The target is the bacillithiol biosynthesis deacetylase BshB2 from Bacillales.

Target sequence: MKEEKVLLVFPHPDDEAFGAAGTISQFTNRGVSVTYACLTLGQMGRNMGNPFFATRESLPDIRKKELRDACKEMGIQDVRMLGFHDKTVEFEDPEITIKKITDIINEIKPTLVITFYPEHGVHPDHDATSRATIEAIRRLDSNNRPTVWCIAITNNRFDVIGKPDIQNDVRDVANQKLRAIKSHRSQTEAMFKDISSIEDFEHITDERIKRFFGKETFYTYKFE

Starting minibinder: MSFFEKLFRKLERYFGDVDHHGSHHGSHDQIVSLLDQVKKMLKNGDDDDDDEDADDVLFFLIFEAFRELRDFMEEFEEEEERRRRQ

Here is the predicted structure of the unmutated complex.
């Protein structure tokens, strides 16, 4: 049996936390190695928090620190920043993106890759990233392909794709997920103030918030 | 009003400001699509049917809608300021 190794491929720092922080934490809590290939630092100046906070420190340095803090909460020890600019991943030559992802796959030899579902990421960078990730894996010999789990966040995902075949109960790590999301302060603090003040999953009373922090779902991508 | 309903109304107010000018380009269509998706997912999550997990990504979807709309509003405000100075 191959040693479990997980590779995350997402374009923006915070995608990993919103989409998979619970699942990631479960992997790392049982000693599974997780590598995160983050394509950008979210450096386009979208400060959804305190503008004073951004002007005191440069936003890219703040976002880098927030990413490291979130990874620490989730137990991710290997973070690869691929140097793309925010909002430009969709415009890059896909061969450049494919090559960078392929090089990491060949180095890490993951058994599982987690990314967005192509065309179900709701953001052009999400879809460009997932298309490149899937193509990099498709180009591998079929005997060497990792399992691929995809996050779909479109409203019509059930109608178009079907129900997710992975439905993961993450209530045992909901507090790790809560802390990982809160680590992205510049992106989450001002907009989601009620969540920012909550320290314990068991004190959340809103049922939709509890569902978000208690369960994570994925599609196993089928090549062919 | 629930947390997500408050956030959706905030999104609607932001979009109302953008749509007031009647401008149209690709970002506008994307925002309309995002707002429609949020609205539909909010409705699905209220049902007592077998699709209770249909809103398990609602927070992520709303987060993405806020990011997109805020960036559009900032670009729009910069264009309005430039136009006023001429």
């Amino acid at each position: 049996m191959k040693e479990e190794k997980v590779l995350l491929v997402f374009p923006h720092p915070d995608d990993e936390a919103f989409g998979a922080a619970g699942t990631i934490s479960q992997f790392t809590n049982r000693g599974v190695s997780v590598t995160y290939a983050c394509l950008t630092l979210g450096q386009m100046g979208r400060n959804m928090g305190n503008p004073f906070f951004a002007t005191r420190e440069s936003l890219p340095d703040i976002r880098k620190k927030e990413l490291r803090d979130a990874c620490k909460e989730m137990g991710i020890q290997d973070v690869r920043m691929l140097g793309f600019h925010d909002k430009t991943v969709e415009f890059e030559d896909p061969e450049i993106t494919i090559k960078k992802i392929t090089d990491i796959i060949n180095e890490i030899k993951p058994t599982l890759v987690i990314t967005f579902y192509p065309e179900h990421g709701v953001h052009p960078d999400h879809d460009a990233t997932s298309r490149a990730t899937i193509e990099a894996i498709r180009r591998l010999d079929s005997n060497n392909r990792p399992t691929v789990w995809c996050i779909a966040i479109t409203n019509n995902r059930f109608d178009v794709i079907g129900k997710p075949d992975i439905q993961n109960d993450v209530r045992d790590v909901a507090n790790q997920k809560l802390r990982a999301i809160k680590s992205h302060r510049s992106q989450t603090e001002a907009m989601f103030k009620d969540i920012s003040s909550i320290e314990d999953f068991e004190h959340i009373t809103d049922e939709r918030i509890k569902r978000f922090f208690g369960k994570e779902t994925f599609y196993t991508y089928k090549f062919e | 009003m629930s947390f997500f309903e408050k956030l959706f109304r905030k999104l609607e107010r932001y979009f109302g400001d953008v749509d007031h000018h009647g401008s149209h380009h690709g970002s506008h269509d994307q925002i309309v699509s995002l707002l429609d998706q949020v609205k539909k997912m909010l409705k699905n999550g209220d049902d007592d049917d077998d699709d209770e997990d249909a809103d398990d990504v609602l927070f992520f979807l709303i987060f993405e809608a806020f990011r997109e709309l805020r960036d559009f509003m900032e670009e729009f405000e910069e264009e309005e300021e430039r136009r006023r100075r001429q």

All structures and binding outcomes here are computed predictions, not measurements.

## Design 1: Q37N

Q37N, in the binder's second helix, is predicted to weaken binding. Glutamine lies against target N155 and hydrogen-bonds to its backbone. Asparagine keeps the contact but loses the bond, probably because its amide sits one carbon closer to the helix. The starting design remains the incumbent.

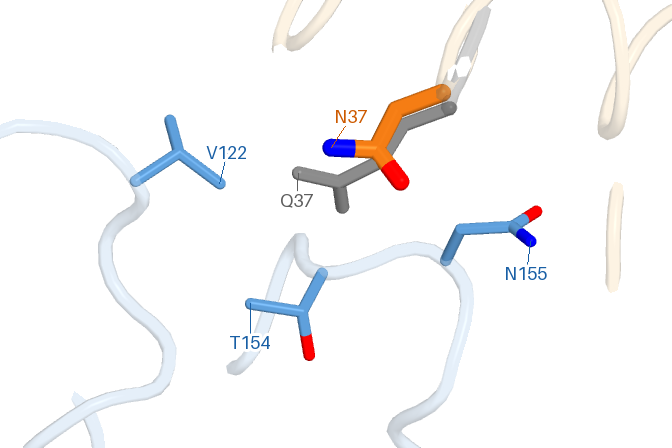
Q37N near target V122, T154 and N155, with the old side chain gray, the new one orange and target residues blue. Each close-up shows one of several predicted models, with close polar atoms joined by dashes; some don't hold up in repeat predictions, and the text doesn't count them.

## Design 2: Q37D

The predicted effect of Q37D is negative. Aspartate also touches target N155 without the hydrogen bond: it is short and cannot donate one. Farther away, binder A54 and D56 lose their polar links to target R157.

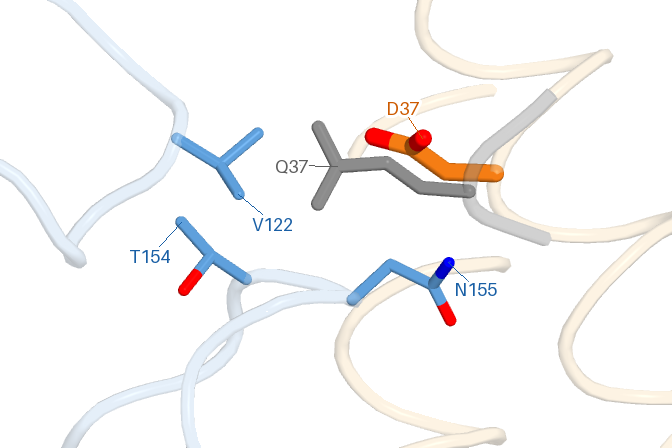
Q37D with target V122, T154 and N155.

## Design 3: E64H/D71N

E64H/D71N, both in the third helix, is predicted to be harmful. Histidine removes a close approach of like charges with target D15 and stays against H126, but leaves V122. Asparagine gives up the salt bridge to target K87 and touches R46 instead. Those losses may outweigh the relieved repulsion, though neither replacement is tested alone.

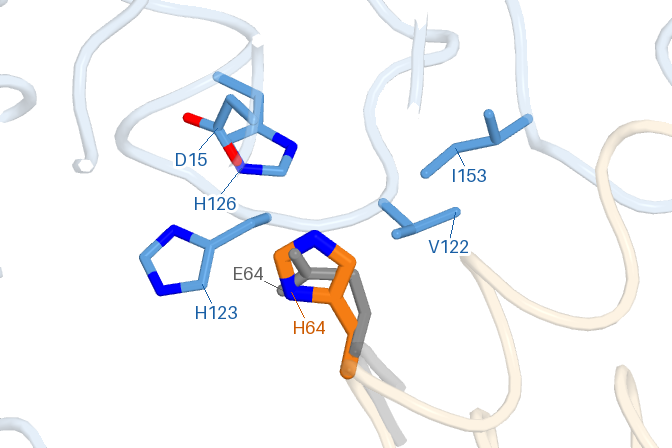
E64H with target D15, V122, H123, H126 and I153.

## Design 4: Q37T/A54S

Q37T/A54S is predicted to weaken binding. Threonine is another short side chain that meets target N155 without bonding to its backbone. At the start of the third helix, alanine rests on target F158 and makes a backbone hydrogen bond to R157, whereas serine only grazes them. Either loss could matter.

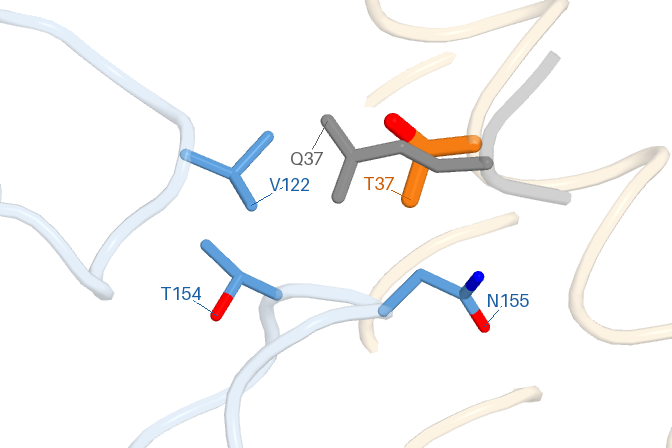
Q37T with target V122, T154 and N155.

## Design 5: E52R

E52R is predicted to be harmless, but no improvement. In the loop before the third helix, glutamate and arginine alike only brush target R211, which probably explains why reversing the charge matters so little. The incumbent keeps E52.

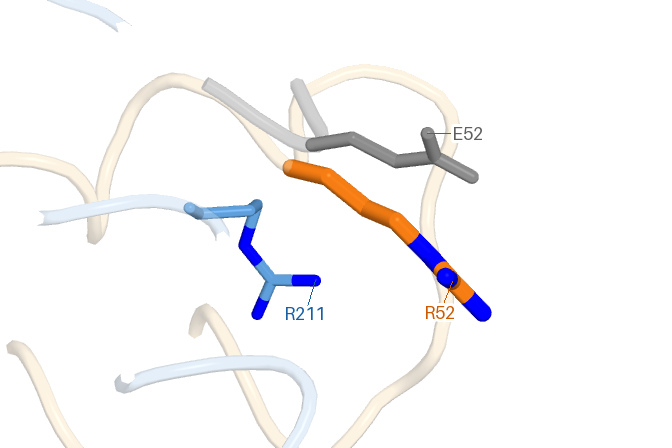
E52R beside target R211.

## Design 6: F60L

For F60L, the predicted effect is negative. The phenylalanine extends from the third helix into a site lined by target D15, F18, G19, F116 and I153. Leucine keeps F18, G19 and I153 but misses D15 and F116, suggesting that a smaller hydrophobic side chain underfills the space.

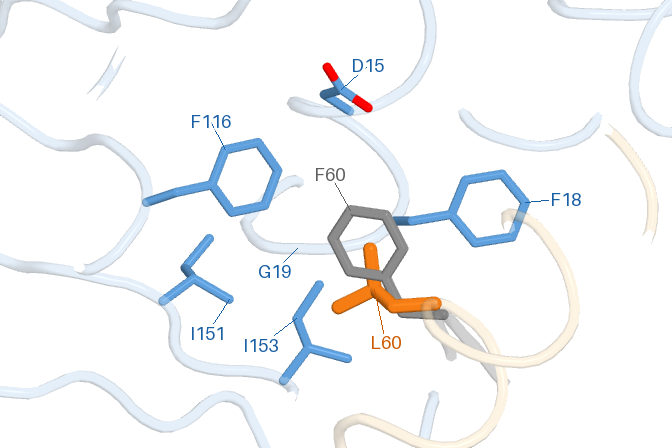
F60L among target D15, F18, G19, F116, I151 and I153.

## Design 7: L7D/K40Q

L7D/K40Q is predicted to be harmful. Leucine in the first helix sits on target F192, while aspartate, a poor partner for that nonpolar ring, finds no lasting contact. Binder F3 also slips off target I195 and I209. Position 40, in the second helix, hardly meets target N155 with either residue, so L7D is the likelier cause, although the pair cannot be separated.

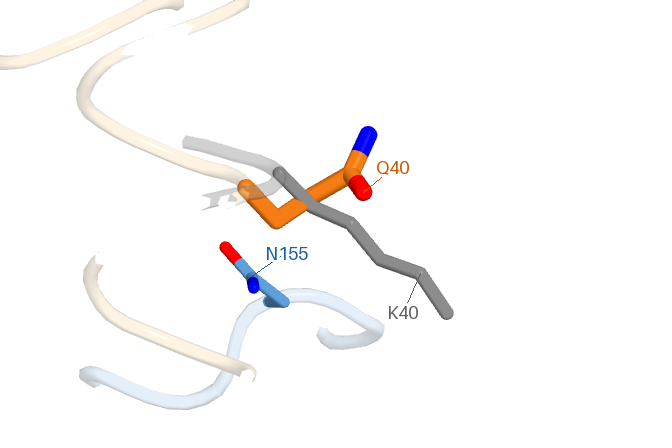
K40Q beside target N155.

## Design 8: F63I

F63I is predicted to weaken binding sharply. In the third helix, phenylalanine spans target F18 and F192 and the polar D14 and Q187. Isoleucine retains only the aromatic partners, and binder R67 loses its hydrogen bond to target H12. Hydrophobicity alone seems insufficient here, and losing touch with the polar side of the site may be costly.

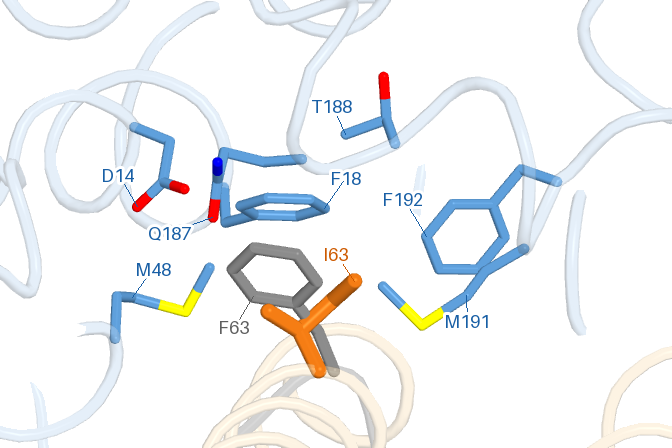
F63I among target D14, F18, M48, Q187, T188, M191 and F192.

## Design 9: D55M

The predicted effect of D55M is strongly negative. Aspartate, early in the third helix, forms salt bridges with target R208 and R211. Methionine lies against both arginines but cannot pair with their charges, which probably accounts for the loss.

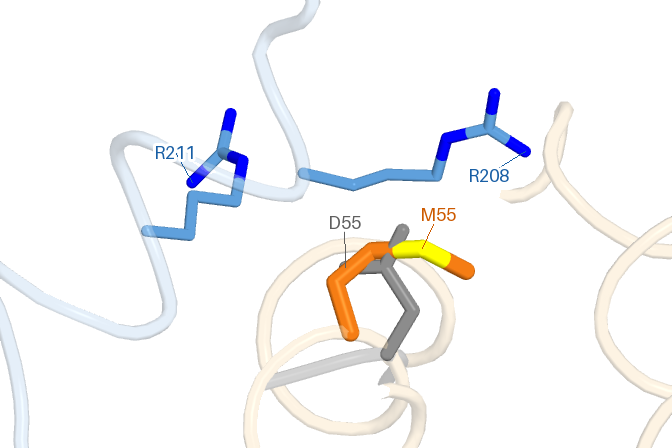
D55M with target R208 and R211.

## Design 10: L42D

L42D, in the second helix, is predicted to be harmful. A backbone hydrogen bond to target R208 gives way to a salt bridge with the same residue, and binder A54 leaves target F158. These contacts do not clearly explain the result, but they show that a new salt bridge need not be a net gain.

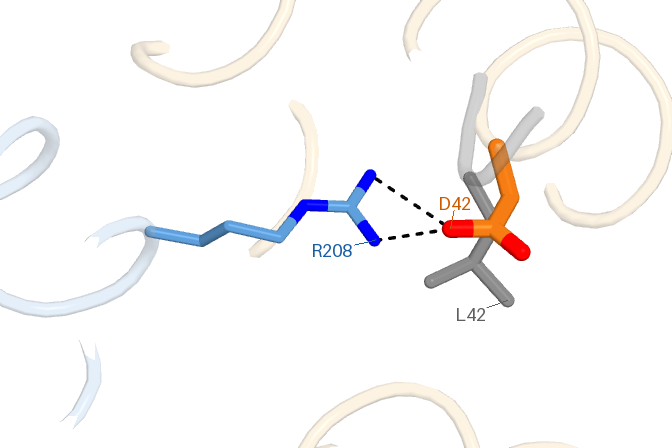
L42D beside target R208.

## Design 11: R67K/R70Q

R67K/R70Q is predicted to leave binding about the same. Both positions lie in the third helix. Lysine preserves the salt bridge to target D14 but drops arginine's hydrogen bond to H12. At position 70, a glancing approach to target N47 and M48 becomes a contact with R46. The changes may be minor or may offset each other, and neither is carried forward.

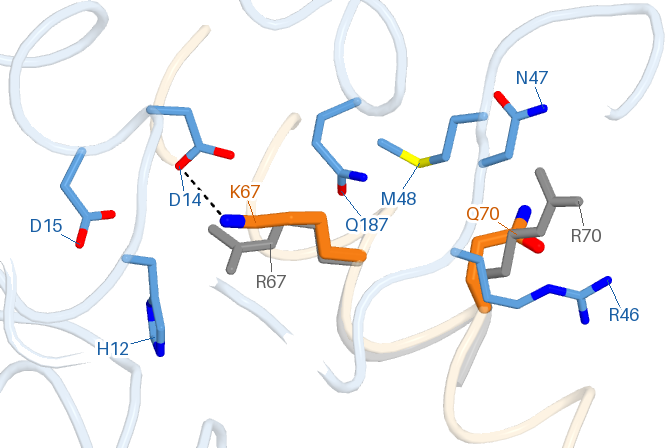
R67K/R70Q with target H12, D14, D15, R46, N47, M48 and Q187.

## Design 12: K40L/L61M

K40L/L61M is predicted to be very harmful. Position 40 still only skims target N155, and methionine in the third helix rests on target V122 as leucine does. Binder Q37 loses its hydrogen bond to the N155 backbone, but the contacts offer little else to explain so large a drop.

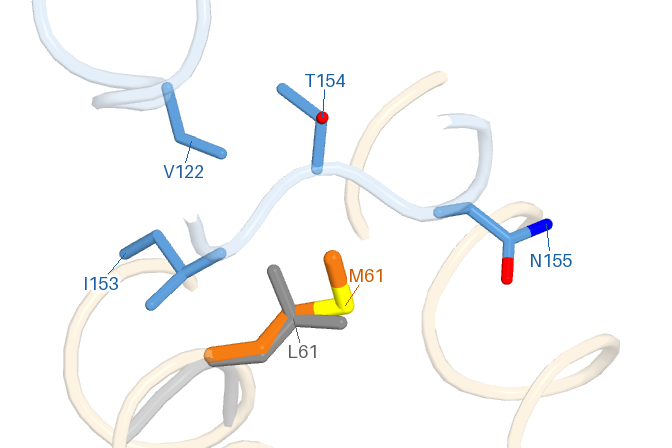
L61M with target V122, I153, T154 and N155.

## Design 13: G45W/F60Y

G45W/F60Y is predicted to weaken binding greatly, and the complex is too uncertain for its contacts to be read. Glycine in the second helix has no persistent target partner, while F60 is well surrounded. Tyrosine's hydroxyl might crowd that site, or the bulky tryptophan might disturb the binder, but both ideas are speculative.

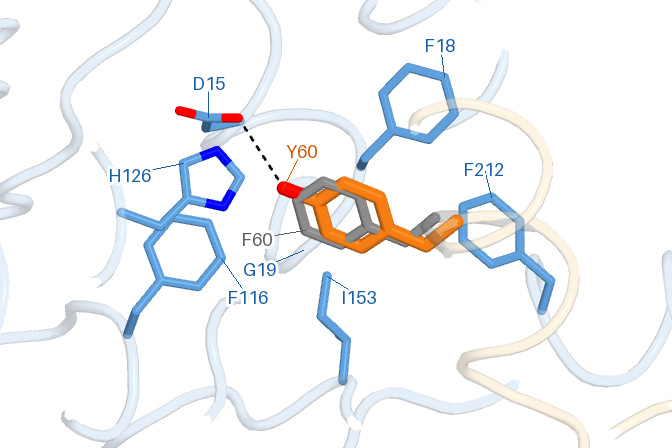
F60Y with target D15, F18, G19, F116, H126, I153 and F212.

## Design 14: F4P/D50N

The predicted effect of F4P/D50N is positive. Proline, often tolerated near the start of a helix, keeps phenylalanine's contacts with target R208 and I209. In the loop, D50 only grazes target K163, and asparagine has no regular partner. The gain may be indirect: binder S2 now hydrogen-bonds to target R208, and binder D51 reaches target K163. Neither replacement can be credited alone, and both enter the new incumbent.

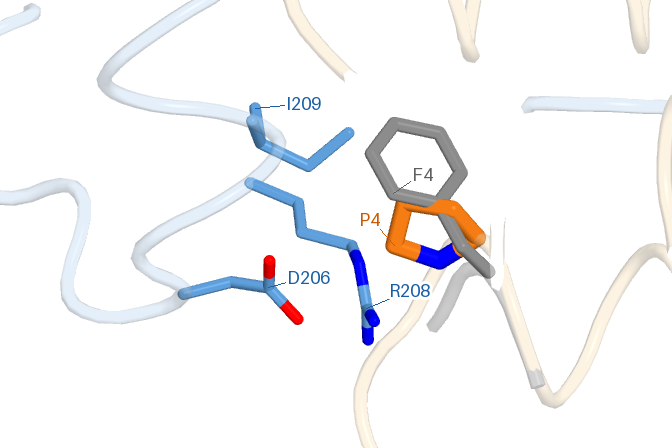
F4P with target D206, R208 and I209.

## Design 15: Q37M

Added to this incumbent, Q37M is predicted to be harmful. Methionine has the length to lie along target N155 but lacks the amide that bonds to its backbone. Together with the shorter replacements, this suggests that the position benefits from both reach and polarity. Q37 stays.

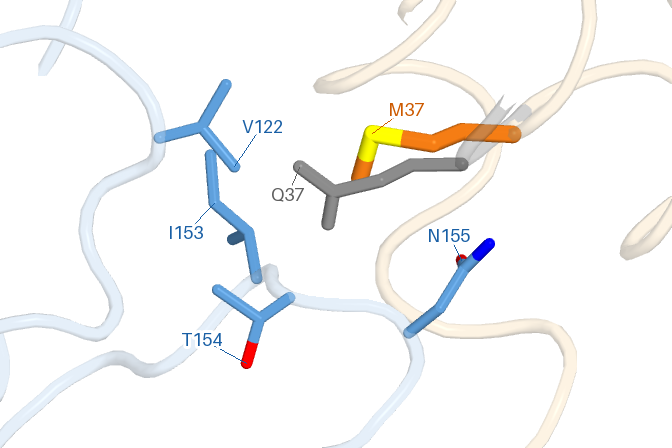
Q37M with target V122, I153, T154 and N155.

## Design 16: F63N

F63N is predicted to strengthen binding. Asparagine gives up the ring's contacts with target Q187 and F192, stays against F18 and M191, and turns a simple contact with D14 into a hydrogen bond. Isoleucine loses D14 altogether, so engaging this aspartate plausibly matters more than hydrophobic bulk. Elsewhere, binder K10 gains a hydrogen bond to the backbone of target A190, and binder Q37 now bonds to target N155 through its own backbone instead. This design becomes the incumbent.

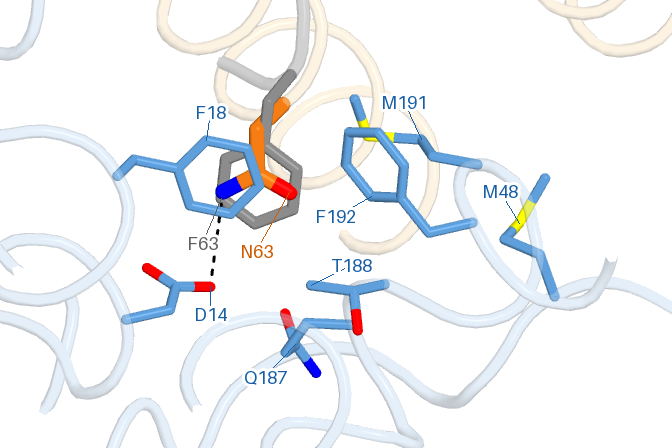
F63N among target D14, F18, M48, Q187, T188, M191 and F192.

## What the predictions favor

The best design carries F4P/D50N/F63N. It has a confidently modelled interface and is predicted to bind far better than the starting design.

Final sequence: MSFPEKLFRKLERYFGDVDHHGSHHGSHDQIVSLLDQVKKMLKNGDDDDNDEDADDVLFFLINEAFRELRDFMEEFEEEEERRRRQ

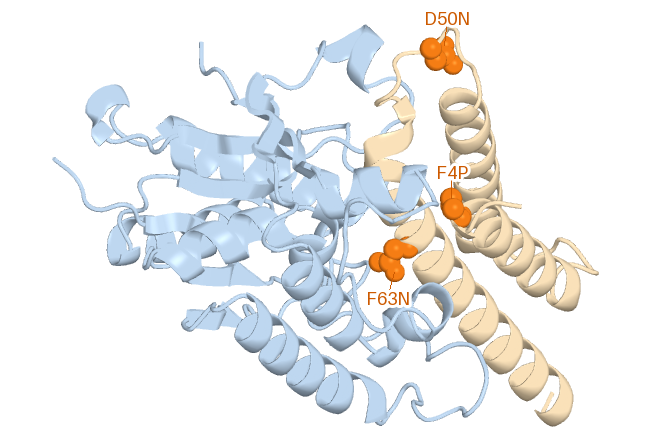
The final complex, with the target pale blue, the binder pale orange and side chains that differ from the start as orange spheres.

The binder's third helix carries most of the interface. The predictions favor an acid at position 55, facing target R208 and R211, and phenylalanine at 60, against target F18, F116 and I153. At 63 they favor a small amide that hydrogen-bonds to target D14. Position 67 also pairs with D14, and either basic residue appears acceptable there. Binder D56 and D71 form salt bridges with target R157 and K87, though their individual worth is untested.

On the flanks, glutamine is preferred at binder position 37, beside target N155, even though its bonding pattern changes in the final model. Leucine is preferred to aspartate at 42. Nonpolar F3 and L7 of the binder cover the patch around target M191, F192, I195 and I209, while position 4 needs no aromatic ring, at least alongside D50N.

The predictions argue against removing the charge at 55, shrinking 60 to leucine, placing isoleucine at 63, or exchanging Q37 for a shorter or nonpolar residue. G45W/F60Y and K40L/L61M are also best avoided, although the responsible replacement in each pair is unknown.